The target is a bacterial member of the family of cellular and retroviral pepsin-like aspartate proteases, possibly one domain of a larger protein. Its binding site comprises a strand near the N-terminus, the proline-rich segment after it and neighbouring surfaces. All structures and binding outcomes here come from computation, and none has been measured.

Target sequence: MGQYSSISTVFQPSKPLPPDTIIKAGYSPFPLMLYGLNIPVNISTASIFRQPNNPSPLPLKTISVMAHFDTGASITSIDIEIAKYLGLIPVGQSPSQTAAGIQIMPNYVIDISFPNTQLSSLKNLPIGSAKLNFKHGATNDPKNMGLLIGRNIMALWNIVWNGPTSSVFISD

Starting 66-residue minibinder: MTERERRRRLLRRYAKPIAREARALGREFLRTLAGGLDPADYRFDVHIEPMDVGDWFWVTVNIYRR

Modelled complex:
Amino acid sequence: MGQYSSISTVFQPSKPLPPDTIIKAGYSPFPLMLYGLNIPVNISTASIFRQPNNPSPLPLKTISVMAHFDTGASITSIDIEIAKYLGLIPVGQSPSQTAAGIQIMPNYVIDISFPNTQLSSLKNLPIGSAKLNFKHGATNDPKNMGLLIGRNIMALWNIVWNGPTSSVFISD
Amino acid sequence: MTERERRRRLLRRYAKPIAREARALGREFLRTLAGGLDPADYRFDVHIEPMDVGDWFWVTVNIYRR
């Protein structure tokens, strides 16, 4: 039997209570319903571009952002401003849905880790890009995502979505 | 009061009761949705971070086989 990470994106305490008081078990369904599943991730320049035998290796550069799960997306996408911040090298392009319709957006390769979880990091992951309106400095805001996690990542995981408690249990 | 001091104050007040509830959810998950596993065979590590909005928290429970 493996390991599990229970990722609850939102917990609402009922009120200030003495230390021995138990906060109500069974979180409400509303945080997951209202915000979806958002987790912190660390995004880094991809290992494949940092190899010592590369004539022009990228430096290691890392940013911590919120990632939003989107079962409607086949592939994972990084905010275009984060791609610029990390100095990522485009490796192709693919269509992306925008407010102005479908636009061709650059593809990249990144490393991702999942802090404070048991989920294995993903190295040299191909991803798309999108205009997510990420804003530096608001990294713990569930509405300020820097990464949209698509089904290509979720397919690696066993996911138990417990709507009534707004809790999600993930094992890889 | 700085945002860092605000976060520390929230954690001092709520971390223990939230961690207790998070472990309770993990135990219930093991007993039910994970196929009737015994929570006594598992260790629970809880990480709690305040959100930037309201008095809400990100909570992660890592569940390890002993």

In the starting model, the binder's second strand pairs with the target backbone at Tyr4, Ser6 and Ser8, while its helix lies against target Ile23, Tyr27, Val160 and Phe169. Replacements always refer to binder residues, and each mutant is built on the running best and compared with it.

Following Phe57→Thr + Val59→Tyr in the second strand, predicted binding is reduced. Phe57 only grazes the target, whereas Thr57 hydrogen-bonds to target Val10 and Gln12. Tyr59 keeps the backbone bond to target Ser8 and adds packing on Ser8 and Val10. These added contacts do not explain the decline.

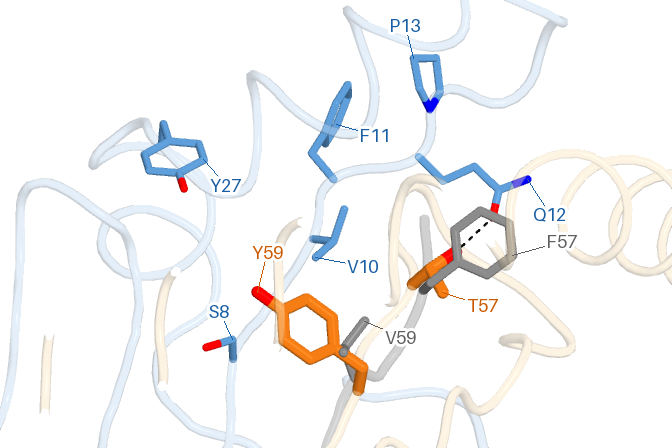
Phe57→Thr + Val59→Tyr near target Ser8, Val10 and Gln12, with old side chains in gray, new ones in orange and target residues in blue. Dashes in these pictures mark polar contacts in a single prediction; only those that persist from model to model count as bonds in the text.

With Pro17→Lys + Leu37→Arg in place, the binder is predicted to outbind the running best. Helix position 17 moves from target Ile23 to Phe11 and Ala25, and loop position 37 trades packing on target Met1 for a hydrogen bond to Tyr4. Binder Tyr14 also gains contacts with target Phe11, Ser14 and Ala25. Either the new polar bond or the rearranged helix contacts could account for the gain. This mutant becomes the running best.

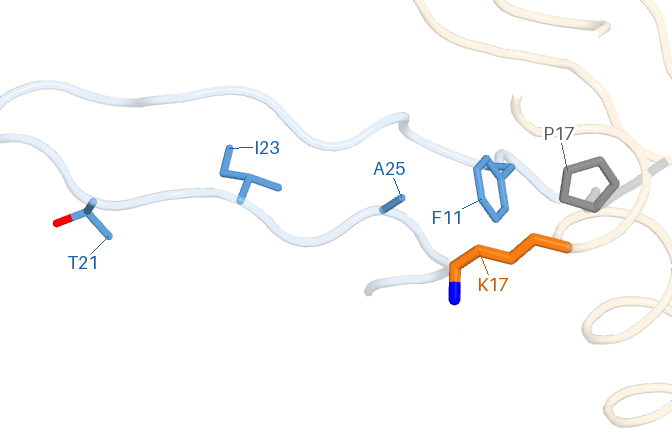
Pro17→Lys near target Phe11, Ile23 and Ala25.

The Met51→Asp + Thr60→Ser + Val61→Tyr mutant's computed affinity sinks far below the running best. The model cannot place it reliably. Loop residue Met51 had packed on target Val10 and Pro142, nonpolar partners poorly suited to aspartate. In the second strand, Thr60 had made little contact, while a tyrosine may be too bulky where Val61 met target Ser6.

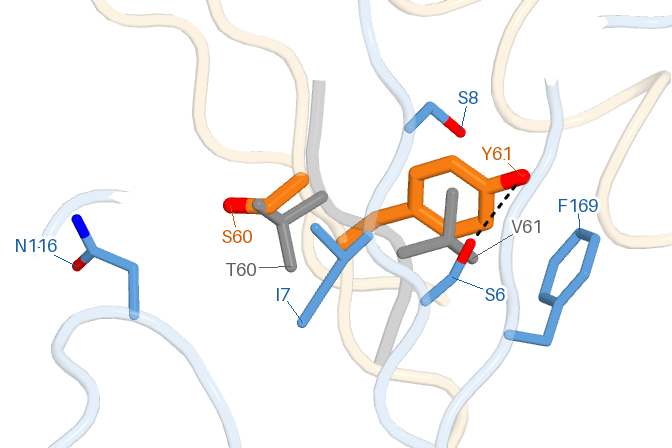
Thr60→Ser + Val61→Tyr near target Ser6, Ile7 and Asn116.

Following Asp55→Arg + Trp56→Thr in the second strand, modelled binding is weaker. Arg55 shifts from target Pro13 to Gln12 and Ser14. Trp56 had spanned target Val10, Gln12, Pro31 and Tyr35, but Thr56 packs only on Phe11. Losing the broad indole surface plausibly outweighs the new contacts.

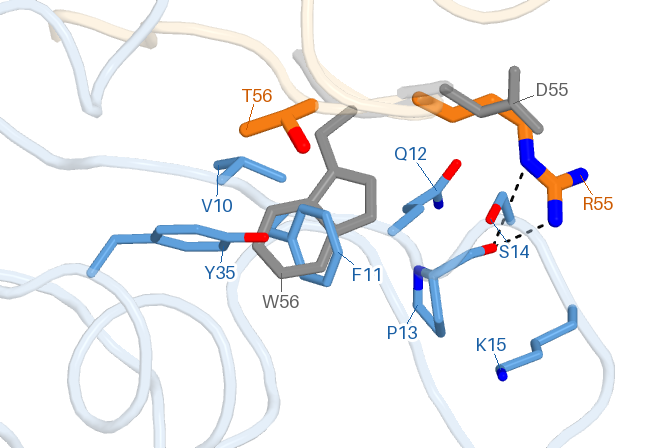
Asp55→Arg + Trp56→Thr near target Val10, Phe11, Gln12 and Tyr35.

With Glu21→Lys + Leu33→Asn + Ile63→Phe in place, the binder is expected to underperform the running best by a wide margin. On the helix, Lys21 adds target Ile23 to its Tyr27 contact, and Asn33 still meets target Val160. Strand residue Phe63 keeps target Tyr4 and Phe169. With these partners retained, the cost may lie in a polar amide against valine or a crowded aromatic ring.

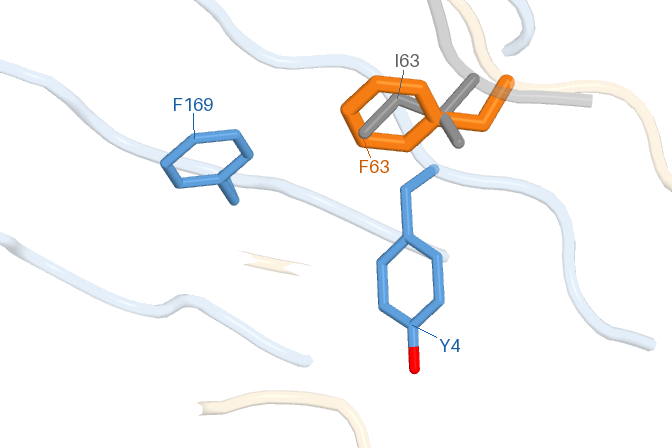
Ile63→Phe near target Tyr4 and Phe169.

The Arg37→Val + His47→Thr + Glu49→Gln mutant's predicted affinity falls well short of the running best. Loop position 37 loses its hydrogen bond to target Tyr4. In the first strand, position 47 loses its packing on target Asn116 and position 49 its faint contact with Asn140. Threonine may be too short to stand in for the histidine ring.

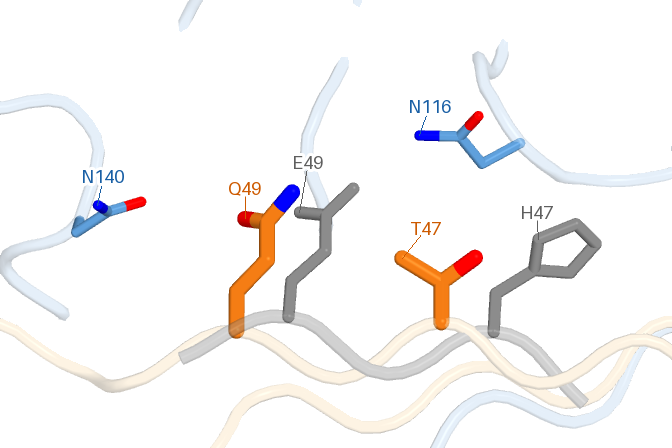
His47→Thr + Glu49→Gln near target Asn116 and Asn140.

Following Asp55→Arg + Val61→Leu in the second strand, computed binding is reduced. Arg55 packs on target Pro13 as aspartate did, but Leu61 loses valine's backbone bond and most of its contact with target Ser6. Binder Tyr14 also leaves target Phe11, Pro13 and Ser14. Both Arg55 mutants so far score lower, so the charge reversal may contribute.

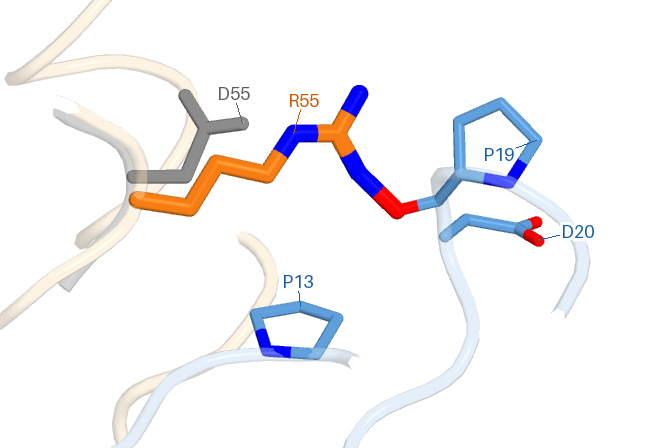
Asp55→Arg near target Pro13, Pro19 and Asp20.

With Phe29→Met + Ala34→Ile + Asp52→Leu in place, the binder is predicted to fall far behind the running best. No dependable complex emerges. On the helix, Phe29 had packed on target Tyr4, Val160 and Phe169, and Ala34 on Tyr4. Loop residue Asp52 had hydrogen-bonded to the target backbone at Thr139 and Asn140, which a leucine side chain cannot do.

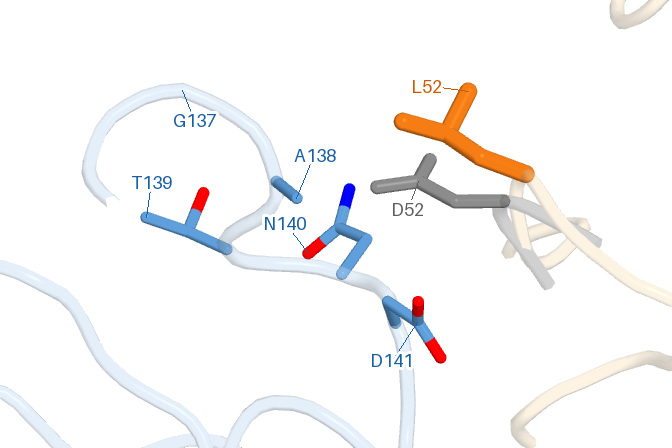
Asp52→Leu near target Thr139, Asn140 and Asp141.

The Ile18→Val + Asn62→Ser mutant's modelled affinity drops far below the running best. The binder shifts, and helix position 18 loses target Phe11 and Tyr27. In the second strand, Asn62 had hydrogen-bonded to target Ser5 and Asn116 and packed on Thr117 and Gln118. Ser62 keeps only the Asn116 bond, probably because it is too short to bridge the target's strand and loop.

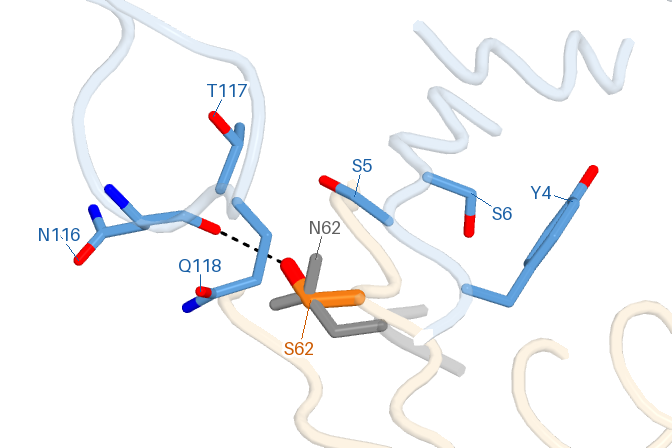
Asn62→Ser near target Ser5, Asn116, Thr117 and Gln118.

Following Ile18→Val + Gly26→Tyr + Ile63→Val, predicted binding is greatly reduced. The binder's placement becomes uncertain. Valine shortens the side chains that packed on target Phe11 (position 18) and on Tyr4 and Phe169 (position 63). Helix residue Gly26 lay just within reach of target Phe169, where a tyrosine may not fit.

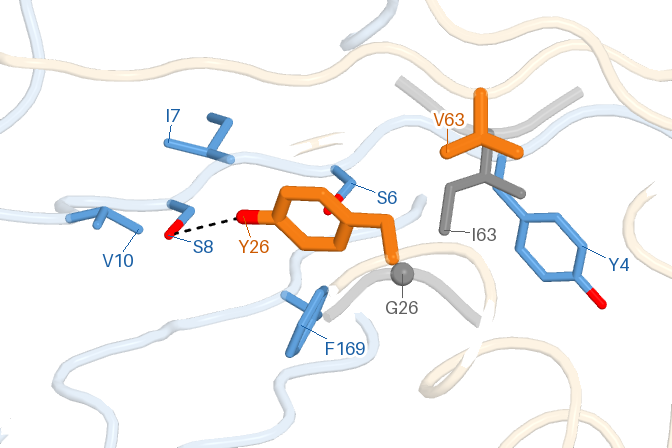
Gly26→Tyr + Ile63→Val near target Tyr4, Ser6 and Phe169.

With Phe29→Trp + Pro50→Lys in place, the modelled binder underperforms the running best by a large margin. Trp29 keeps target Val160 and Phe169 but loses Tyr4, suggesting that this patch fits a phenyl ring better. Position 50, in the first strand, only brushes target Asn140 either way, although proline may help shape the adjoining loop.

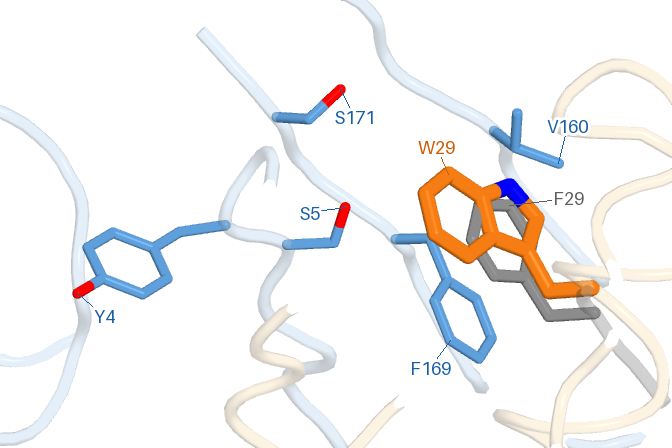
Phe29→Trp near target Tyr4, Val160 and Phe169.

The His47→Gln + Asp55→Val mutant's expected affinity lies far below the running best. Gln47 keeps the packing on target Asn116 and adds a hydrogen bond, while Val55 moves from target Pro13 to Gln12. These local changes offer little explanation, though binder Tyr14 and Lys17 both lose target Phe11.

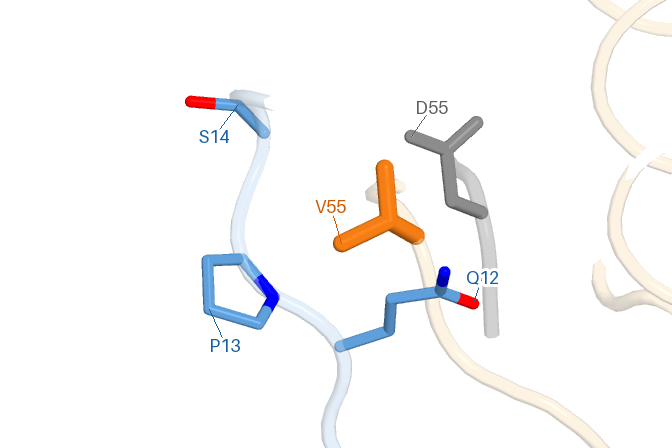
Asp55→Val near target Gln12, Pro13 and Ser14.

Following Arg4→Lys + Arg37→Leu + Trp58→Leu, predicted binding is enhanced. Helix position 4 has no stable target contact before or after, and the restored Leu37 gives up the hydrogen bond to target Tyr4. Strand residue Trp58 had contacted target Val10, Met66, Asn140 and Pro142, whereas Leu58 packs on Pro40. A compact hydrophobic side chain may seat better here, although its effect is not isolated. All three replacements are carried forward.

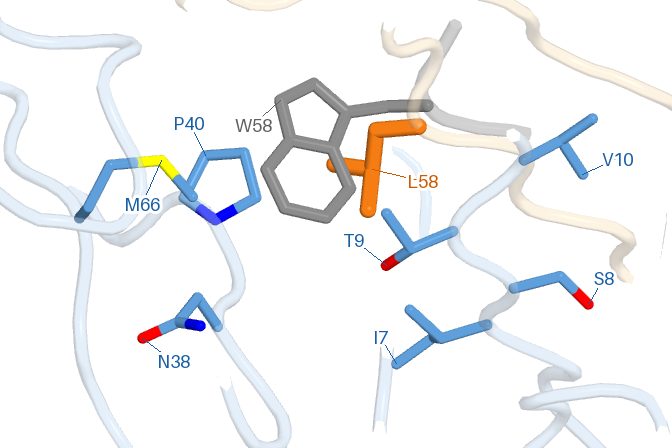
Trp58→Leu near target Val10, Pro40 and Met66.

With Arg13→Ala + Asn62→Ser in place, the binder is computed to trail the running best badly. Helix position 13 loses only a marginal contact with target Ser14. Ser62 keeps the bond to target Asn116 but loses those to Ser5 and Gln118, along with packing on Thr117. A second large drop with Ser62 supports a role for the longer amide.

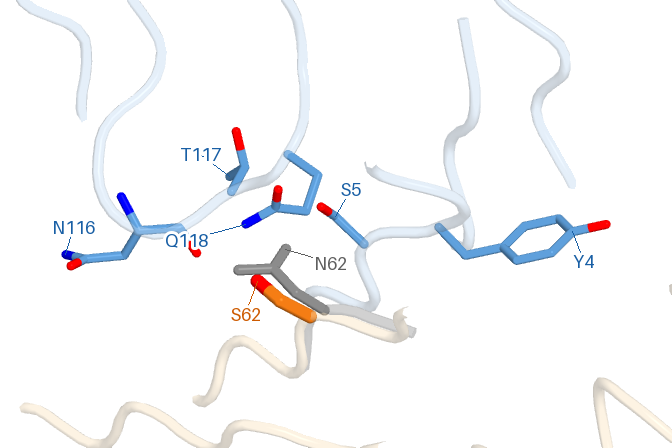
Asn62→Ser near target Ser5, Asn116, Thr117 and Gln118.

The Lys17→Pro + Val61→Leu mutant's predicted affinity rises above the running best. Lys17 had only grazed target Gln12, while the restored proline packs on target Pro19, and binder Arg13 and Tyr14 gain hydrogen bonds to the backbone of target Leu17. Leu61 keeps the backbone bond to target Ser6 and adds packing there. Leu61 fared worse alongside Arg55, so any benefit seems to depend on context. This mutant becomes the running best.

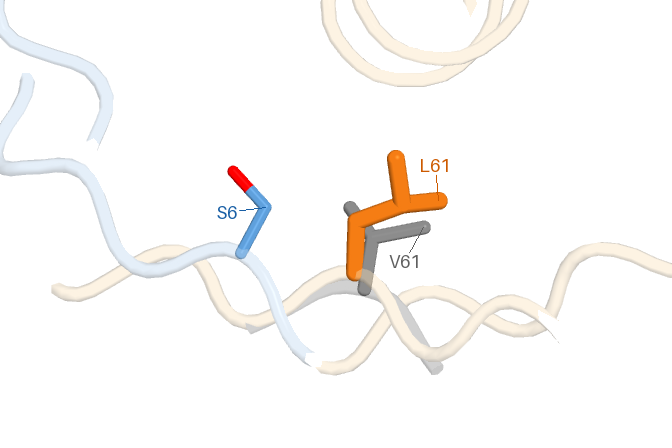
Val61→Leu near target Ser6.

Following Trp56→Thr + Leu58→Tyr in the second strand, modelled binding is sharply reduced. Thr56 stays along the target strand at Thr9 to Gln12 but loses tryptophan's reach to Tyr35 and Pro142. Tyr58 adds target Ile7 and Ile39 to its Pro40 contact, yet binder Phe57 and Thr60 lose packing, which suggests that the larger ring disturbs the strand.

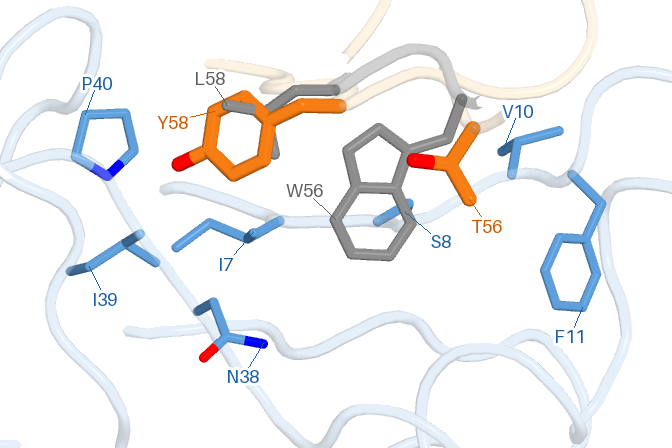
Trp56→Thr + Leu58→Tyr near target Ile7, Val10, Phe11 and Pro40.

With Leu25→Phe + Trp56→His in place, the binder is predicted to bind much more weakly than the running best. Helix position 25 keeps target Tyr27 and Thr165. His56 retains target Thr9, Gln12 and Tyr35 but exchanges Pro142 for Phe11. Farther along, binder Ile63 loses target Phe169 and Arg65 its backbone bond to target Gly2. The smaller, more polar ring at 56 or extra bulk at 25 could be responsible.

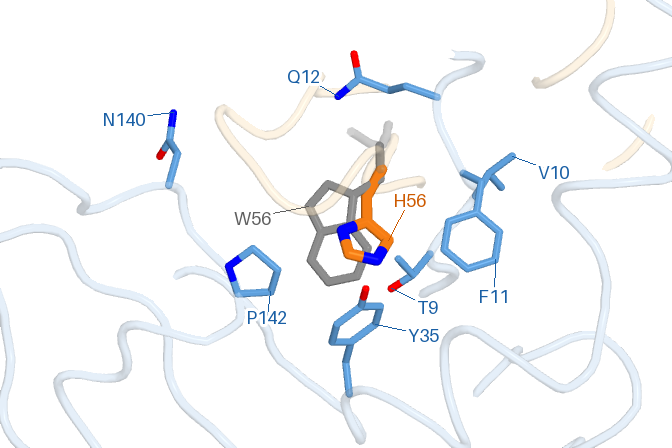
Trp56→His near target Thr9, Phe11, Tyr35 and Pro142.

The best design overall is the Lys17→Pro + Val61→Leu mutant, which has a confidently modelled interface and is predicted to bind far better than the start. Because positions 17 and 37 revert, its net changes are Arg4→Lys + Trp58→Leu + Val61→Leu.

Final sequence: MTEKERRRRLLRRYAKPIAREARALGREFLRTLAGGLDPADYRFDVHIEPMDVGDWFLVTLNIYRR

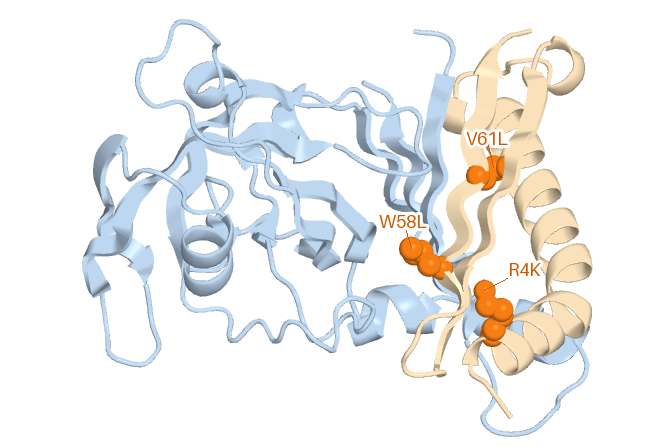
The final complex, with the target in pale blue, the binder in pale orange and side chains that differ from the start as orange spheres.

The predictions favor a binder strand that pairs with the target backbone from Gly2 to Gln12. Along that strand they favor tryptophan at 56 reaching target Tyr35 and Pro142, a compact hydrophobic residue at 58 against target Pro40, and an aliphatic residue at 61. An asparagine at 62 links target Ser5 to the Asn116–Gln118 loop. Binder Phe29, Leu33 and Ile63 supply nonpolar cover for the patch formed by target Tyr4, Val160 and Phe169, while Tyr14 and Pro17 meet target Pro19. Binder His47 and Asp52 provide polar contacts with target Asn116 and Asn140.

The predictions disfavor shortening binder positions 18, 56 or 62, resizing 29 or 63, replacing His47 or Asp55, and placing tyrosine at 26, 58, 59 or 61. Every mutant carries several replacements, so these preferences are inferences, best supported where they recur, as at 56 and 62.